# Side-chain replacements in a nanobody against a Clostridium DUF2004 protein

The surface that the nanobody covered on this DUF2004 domain-containing protein from Clostridium comprised an acidic helix, a β-strand with its adjoining loop, and the C-terminal helix. All structures were computed, and every verdict on binding came from a prediction rather than a measurement.

Target sequence: MDNKKIINFLEECDLEDVKDKSFDKSKSIFNFTYYFDDLELESASEYANDECEEEKQSESWYYDYLLPYLTDFAMDNAEDVINDCSEEMDLNYELICYEPSEDNFEHINFLVIFSKEEIENVDDIVFSVQ

Starting nanobody: QVQLVESGGGVVQPGRSLRLSCAASGFTISGYIAGWYRQAPGKQRELVASISADGSSTNYADSVKGRFTISRDNSKNTMYLQMNSLKPEDTAVYYCATVLIEGSRGRLNSHWGQGTQVTVSS

Backbone model:
């Protein structure tokens, strides 16, 4: 696997803060970040306002509506890029999303594992690169 | 308040032992893979040891194999690192961490302690 080729692909598709976390040659492992723009944040807020029966910016407003919306949105967009990269380079992947919080939700951090082989023991791999 | 708190760090002579503890509050560590990282000044953070959620599987960095033992007591919401035969190169800030990957889409929930200093002075 060519880690620089993968990094270039991810960066050209607007995934940001790409950091190589690889620890052996069998797997290519990266952190990266999806940043929301103002329209995306506004849309998530409108969704939460429409769906939440409790007060705006309550715990339910964030954790039952706003944060799941943002997480799903970021995951959908990031996985489109990761899937395209994996197909172009004939790799398997596992994509993992870090949970946001009410204090830190304007971006979503990710971890991606690429390999030519089937990826096993994902939990162990993920813990080892934290 | 959700947190992990390390304790048991200190200054010791080479060849001595220390036992680190990591106590969780505000969440239950059963279900999480857990472990220890360390970071010496000017160096990258490195994995020291990890233990599976039920305690049945453990991993160690080569530099600590045979000297360090990780364990957990889920009933006390605590994990431990027994550090024997300490060397000056073990000097670092030690951080405990827990990780859970959950949901159909692989969402990572993690917690980190603030760290405890271990100094092995020659």
């Amino acid at each position: 696997m060519d880690n620089k080729k993968i990094i270039n692909f991810l960066e050209e598709c607007d995934l940001e803060d790409v950091k190589d976390k690889s620890f052996d040659k069998s797997k290519s492992i990266f952190n990266f970040t999806y940043y929301f723009d103002d329209l995306e944040l506004e849309s998530a807020s409108e969704y939460a306002n429409d769906e939440c029966e409790e007060e705006k910016q309550s715990e339910s407003w964030y954790y039952d509506y706003l944060l799941p919306y943002l997480t799903d949105f970021a995951m959908d967009n990031a996985e489109d890029v990761i899937n395209d990269c994996s197909e172009e380079m004939d790799l398997n992947y596992e994509l993992i999303c870090y949970e946001p919080s009410e204090d830190n939700f304007e971006h979503i951090n990710f971890l991606v594992i690429f390999s030519k082989e089937e990826i096993e023991n994902v939990d162990d791999i993920v813990f080892s690169v934290q | 308040q959700v947190q992990l708190v390390e304790s048991g760090g200190g200054v010791v002579q080479p060849g001595r032992s220390l036992r680190l503890s990591c106590a969780a509050s505000g969440f239950t560590i059963s279900g999480y893979i857990a472990g220890w990282y360390r970071q010496a000044p000017g160096k990258q953070r490195e994995l020291v040891a990890s233990i599976s959620a039920d305690g049945s599987s453990t991993n160690y960095a080569d530099s600590v194999k045979g000297r360090f033992t990780i364990s957990r007591d889920n009933s006390k919401n605590t994990m431990y690192l027994q550090m024997n035969s300490l060397k000056p190169e073990d000097t670092a800030v030690y951080y405990c961490a827990t990780v859970l990957i959950e949901g159909s889409r692989g969402r990572l929930n993690s917690h980190w302690g603030q760290g405890t200093q271990v100094t092995v002075s020659s």

Numbering is sequential along each chain and follows no antibody scheme. In the starting model, the binder's CDR3 paired with the target strand at C97 and reached the acidic helix at D76 and E79. Side chains from the framework and all three CDRs surrounded target F127 in the C-terminal helix. Each candidate was built from, and compared with, the best design so far, called the parent.

## 1. V99L and G106L

With V99L and G106L in CDR3, the candidate ranked higher and became the parent. Binder G106 had offered only a backbone hydrogen bond to target C97; leucine kept it and added side-chain contact with target E94 and I96. Binder L99 stayed against target F127 and also reached Q130, although binder Y37 and R45 lost their hydrogen bonds to the Q130 backbone. Covering the strand may have helped, but neither replacement was tested alone.

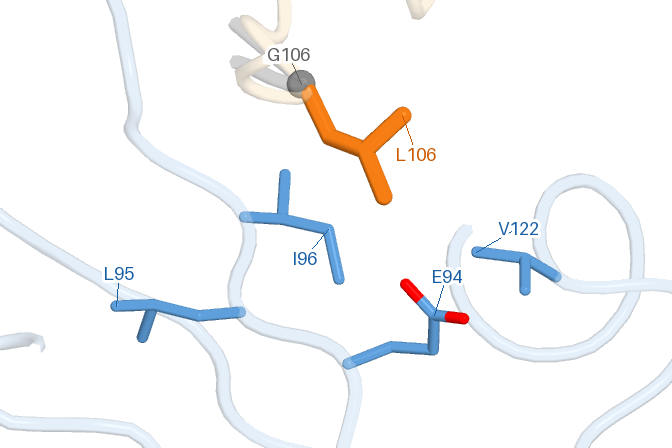
G106L, with the old residue in gray, the new side chain in orange, and target E94, L95, I96 and V122 in blue. These views use one predicted model apiece and draw its polar contacts as dashes; the text goes by what most predictions agree on, which may be fewer bonds.

## 2. A34Y and L106I

Combining A34Y in CDR1 with L106I in CDR3 ranked far lower, and the parent stayed. Binder A34 had only grazed target F127, while L106 had lain along the strand. The candidate could not be placed reliably, so crowding by the tyrosine or a poor fit of the β-branched isoleucine remained conjecture.

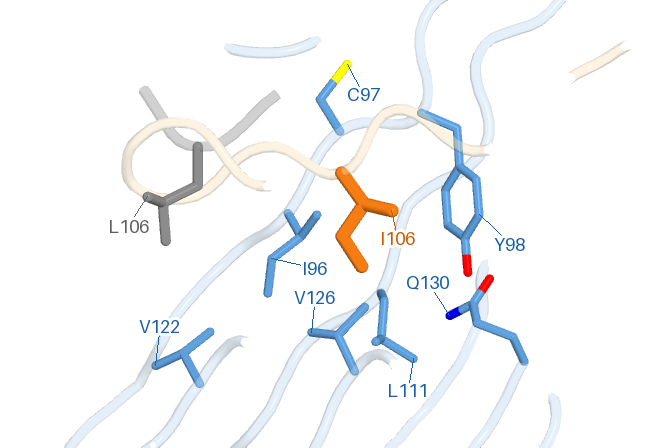
L106I, with the variant laid onto the parent's pose near target I96, C97, Y98 and V126.

## 3. I101V

The CDR3 replacement I101V ranked about level with the parent and was not kept. Valine preserved isoleucine's contact with target V126 and also met I96, while binder Y37 and R45 regained their bonds to target Q130. Either aliphatic side chain seemed to suit this hydrophobic patch.

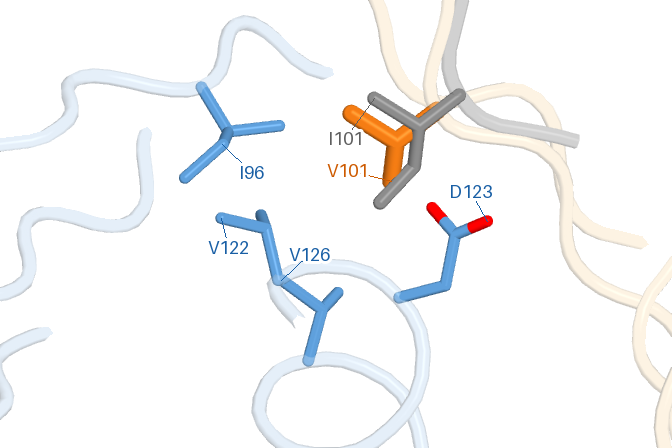
I101V beside target I96, V122, D123 and V126.

## 4. I33Y

I33Y, in CDR1, outperformed the parent in silico and was carried forward. Isoleucine had touched target D123 and F127; tyrosine retained only F127, from which binder Y37 and L47 lost contact. An aromatic ring may be a better partner for that phenylalanine, but the contacts alone did not explain the gain.

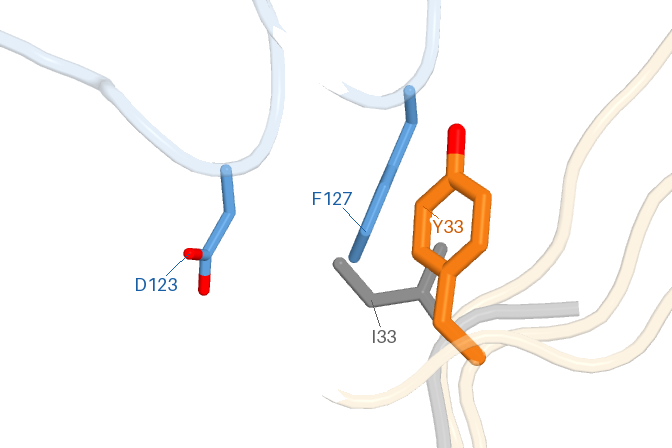
I33Y beside target D123 and F127.

## 5. L108A and N109P

The neighbouring CDR3 replacements L108A and N109P ranked far lower and were dropped. Binder L108 had rested against target Y98 and paired its backbone with C97 and E99, while N109 had brushed E99. In a shifted pose, alanine kept only a backbone hydrogen bond to E99, and proline made no lasting contact. Binder R105 also lost the acidic helix. New contacts at target D124 and F127 apparently could not offset the loosened CDR3.

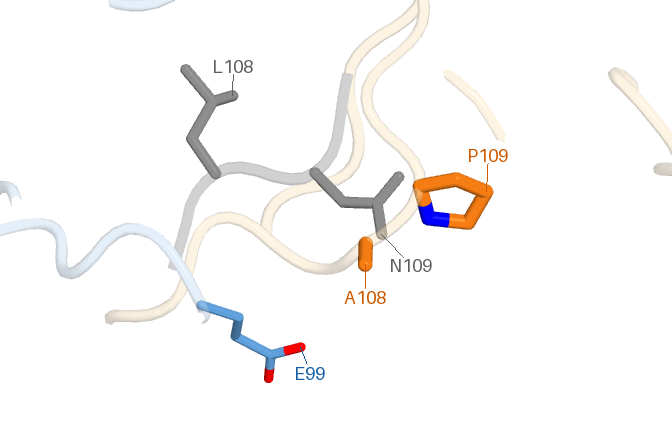
L108A and N109P near target E99, with the parent laid onto the new pose.

## 6. L99I and R105G

A candidate carrying L99I and R105G in CDR3 underperformed in silico, leaving the parent in place. Binder I99 met target F127 as leucine had. Glycine, however, gave up arginine's salt bridges to target D76 and E79 and scarcely reached M75. That loss was a plausible cause, though L99I could have contributed.

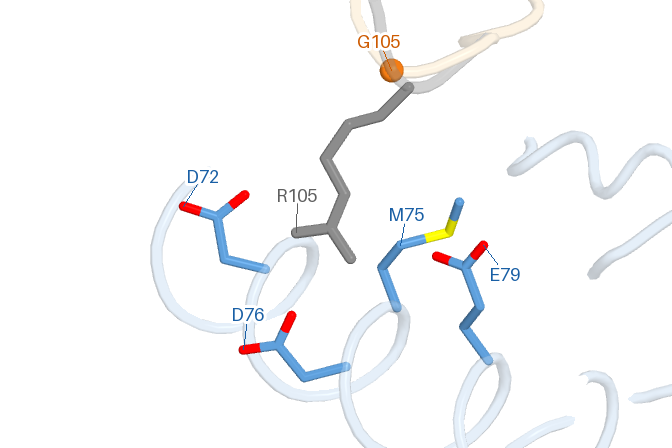
R105G facing target D72, M75, D76 and E79.

## 7. L106W

On its own, L106W in CDR3 ranked lower and was set aside. Tryptophan preserved leucine's contact with target I96 and the backbone bond to C97, adding a hydrogen bond to E94 and contact with V122. These gains did not account for the decline; perhaps the bulky ring fitted less comfortably.

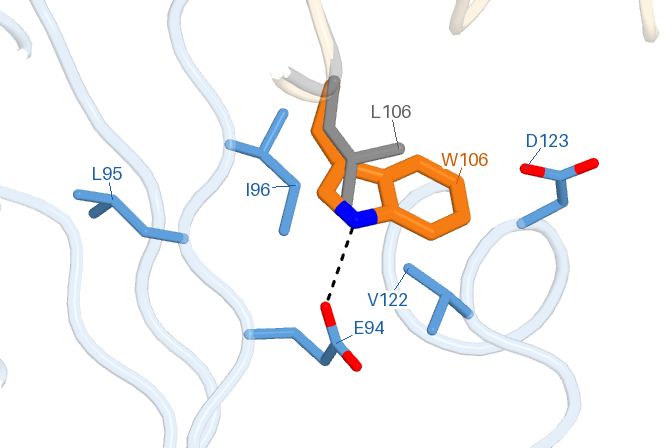
L106W among target E94, L95, I96, V122 and D123.

## 8. Y33I, L106G and N109S

Together, the reversions Y33I and L106G and the CDR3 replacement N109S ranked below the parent, which was retained. Binder I33 still met target F127, and S109 stayed at the fringe of target E99. Binder G106 kept the backbone bond to target C97 but lost I96. The result agreed with the earlier gains involving Y33 and L106, without separating their effects.

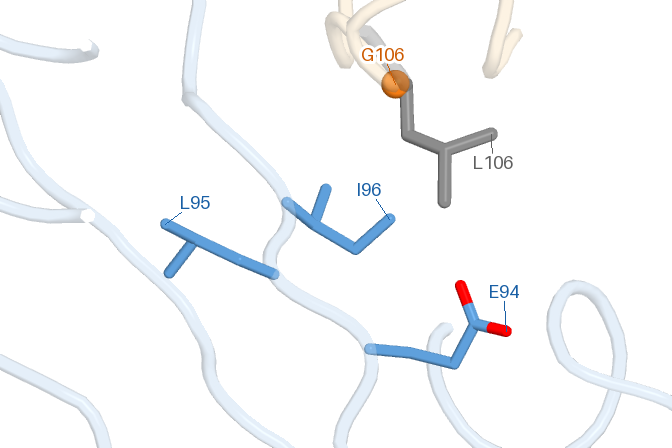
L106G beside target E94, L95 and I96.

## 9. R105F

The single CDR3 replacement R105F underperformed in silico and was not adopted. Phenylalanine could not form arginine's salt bridges to target D76 and E79, and it left M75 for C97. The pose moved and the strand pairing slipped: binder S104 now bonded to target C97, and binder L106 to target E99. This suggested that arginine suited the acidic helix better than a nonpolar ring did.

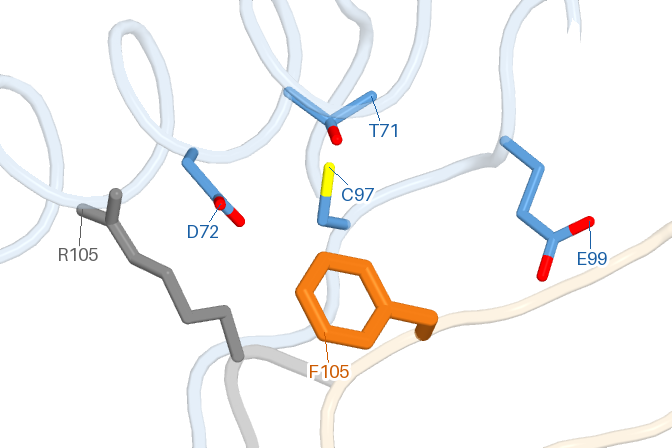
R105F near target T71, D72, C97 and E99, with the parent laid onto the new pose.

## 10. R107Q

R107Q in CDR3 left the ranking essentially unchanged, so the parent stayed. Arginine had lain against target T71 and E99 and formed a salt bridge with D72; glutamine only skimmed this area. Binder N109 gained a hydrogen bond to target E99, while binder E102 came close to that same negative charge. The R107 salt bridge appeared dispensable.

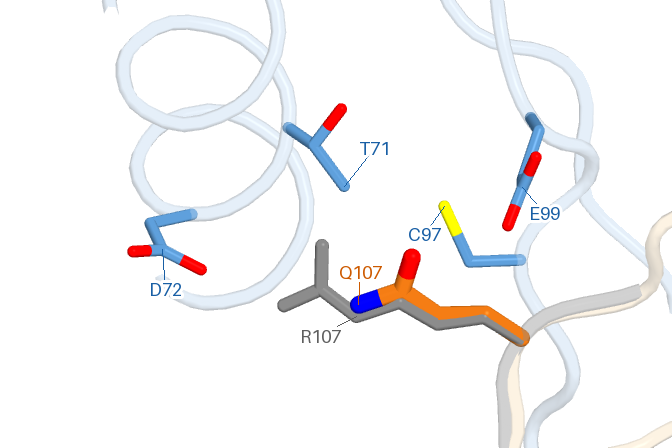
R107Q beside target T71, D72, C97 and E99.

## 11. Y33I, L99K and L108F

With Y33I in CDR1 and L99K and L108F in CDR3, the candidate ranked far lower and was discarded. In the parent, binder Y33 and L99 had flanked target F127, and L108 had met target Y98. No dependable arrangement emerged for the new complex. A charge beside F127 or an oversized ring beside Y98 might have been disruptive, but neither could be singled out.

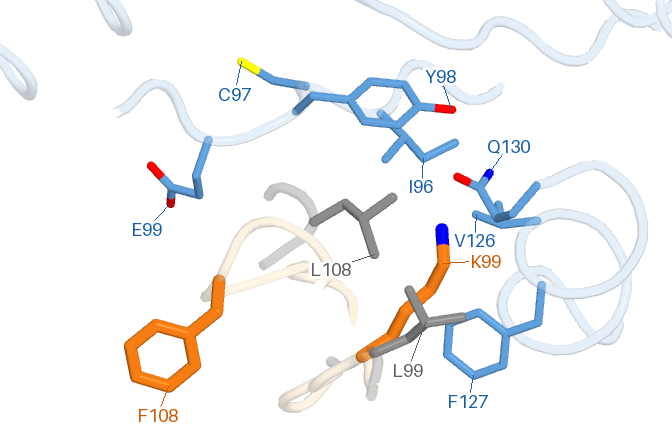
L108F and L99K, with the variant laid onto the parent's pose near target I96, Y98, F127 and Q130.

## 12. Y33H and R105N

Y33H in CDR1 with R105N in CDR3 roughly tied with the parent and was not carried forward. Histidine kept a ring against target F127. Asparagine lost the salt bridges to target D76 and E79, while binder R107 gained one to target E99 and contact with C97. Those gains, or the histidine, may have compensated, so a charge at binder position 105 was not required in every setting.

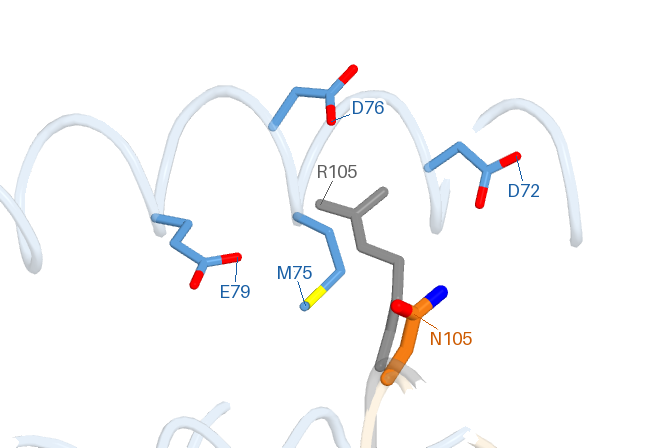
R105N facing target D72, M75, D76 and E79.

## 13. L99V, E102Y and R107F

The CDR3 combination L99V, E102Y and R107F ranked higher and became the parent. Binder V99 retained target F127. Binder E102 had lacked a stable partner, whereas tyrosine lay against target E99 and hydrogen-bonded to it. Phenylalanine traded arginine's contacts with target T71, D72 and E99 for C97, and binder Y33 gained a hydrogen bond to target D124. A neutral donor probably suited E99 better than another acid, although the credit could not be divided.

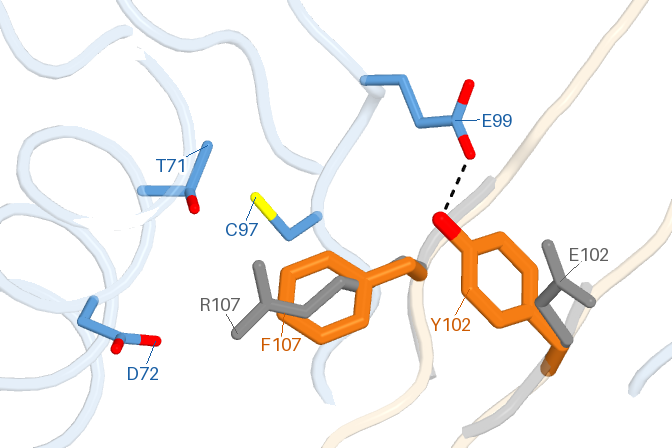
R107F and E102Y beside target T71, D72, C97 and E99.

## 14. L106I and F107T

Introducing L106I and F107T into CDR3 gave a candidate that underperformed by a wide margin in silico, and the parent stood. Isoleucine reproduced leucine's contacts with target I96 and C97, while threonine met E99 in place of C97. Binder Y102 no longer lay against target E99, I101 lost target V122, and Y37 lost its bond to target Q130. L106I had also accompanied the steep fall in candidate 2, hinting that β-branching was unwelcome, but neither case isolated it.

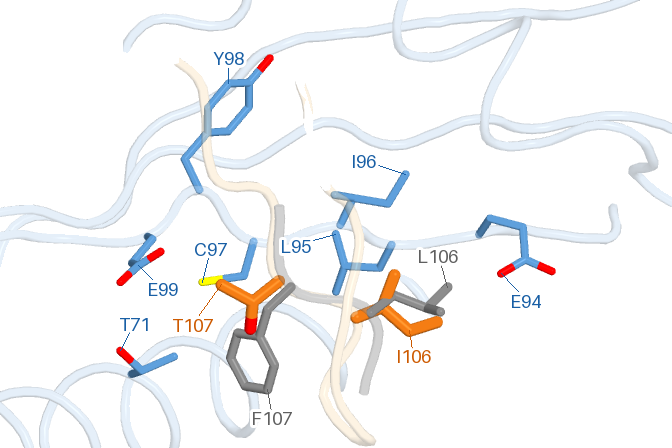
L106I and F107T beside target T71 and the stretch from E94 to E99.

## 15. Y102E and L106G

The CDR3 reversions Y102E and L106G ranked lower, and neither was kept. Glutamate exchanged tyrosine's hydrogen bond to target E99 for a like-charge approach, and binder N109 lost its hold on E99 too. Glycine again preserved the backbone bond to target C97 while giving up I96. Repulsion and lost hydrophobic contact could both have contributed.

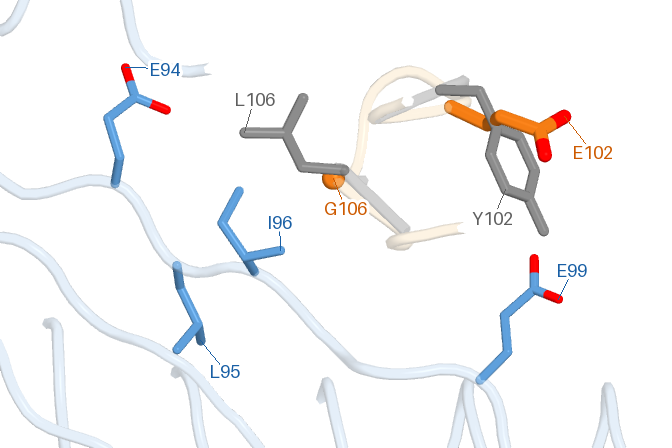
L106G and Y102E beside target E94, L95, I96 and E99.

## The highest-ranked design

Candidate 13 was the best overall, ranking far above the start with a confidently predicted interface. It differed from the start by I33Y, E102Y, G106L and R107F.

Final nanobody: QVQLVESGGGVVQPGRSLRLSCAASGFTISGYYAGWYRQAPGKQRELVASISADGSSTNYADSVKGRFTISRDNSKNTMYLQMNSLKPEDTAVYYCATVLIYGSRLFLNSHWGQGTQVTVSS

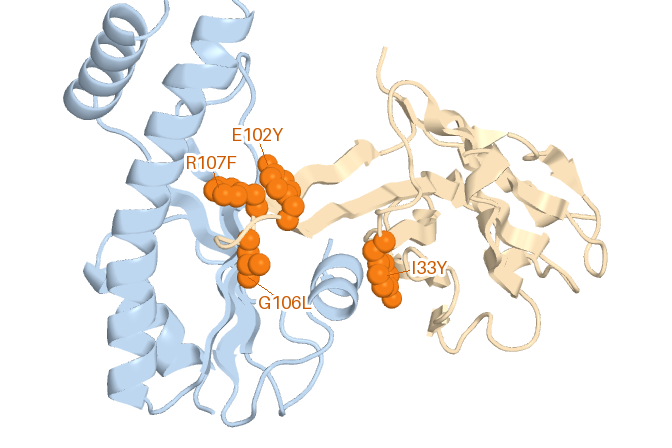
The whole final complex, with the target in pale blue, the binder in pale orange, and side chains that differ from the start as orange spheres.

## What the predictions favored

At the C-terminal helix, the predictions favored a largely hydrophobic cradle for target F127, built from binder Y33, Y37, L47, S50, A97 and V99. Tyrosine at binder position 33 was the only gain traced to a single replacement. Valine or leucine served at position 99, and isoleucine or valine at 101.

Along the strand, they favored backbone pairing from binder L106 and L108 to target C97 and E99, with the leucines covering I96 and Y98. The best design also placed binder F107 against target C97 and the neutral donors Y102 and N109 beside target E99. Binder R105 complemented the acidic helix, although asparagine was tolerated alongside Y33H.

The clearest replacements to avoid were L106W and R105F, each of which ranked lower alone. Evidence from combinations, and so less certain, also weighed against glycine at binder position 105 or 106, isoleucine at 106, lysine at 99, an acid at 102, and replacing L108, as well as A34Y, F107T and N109P.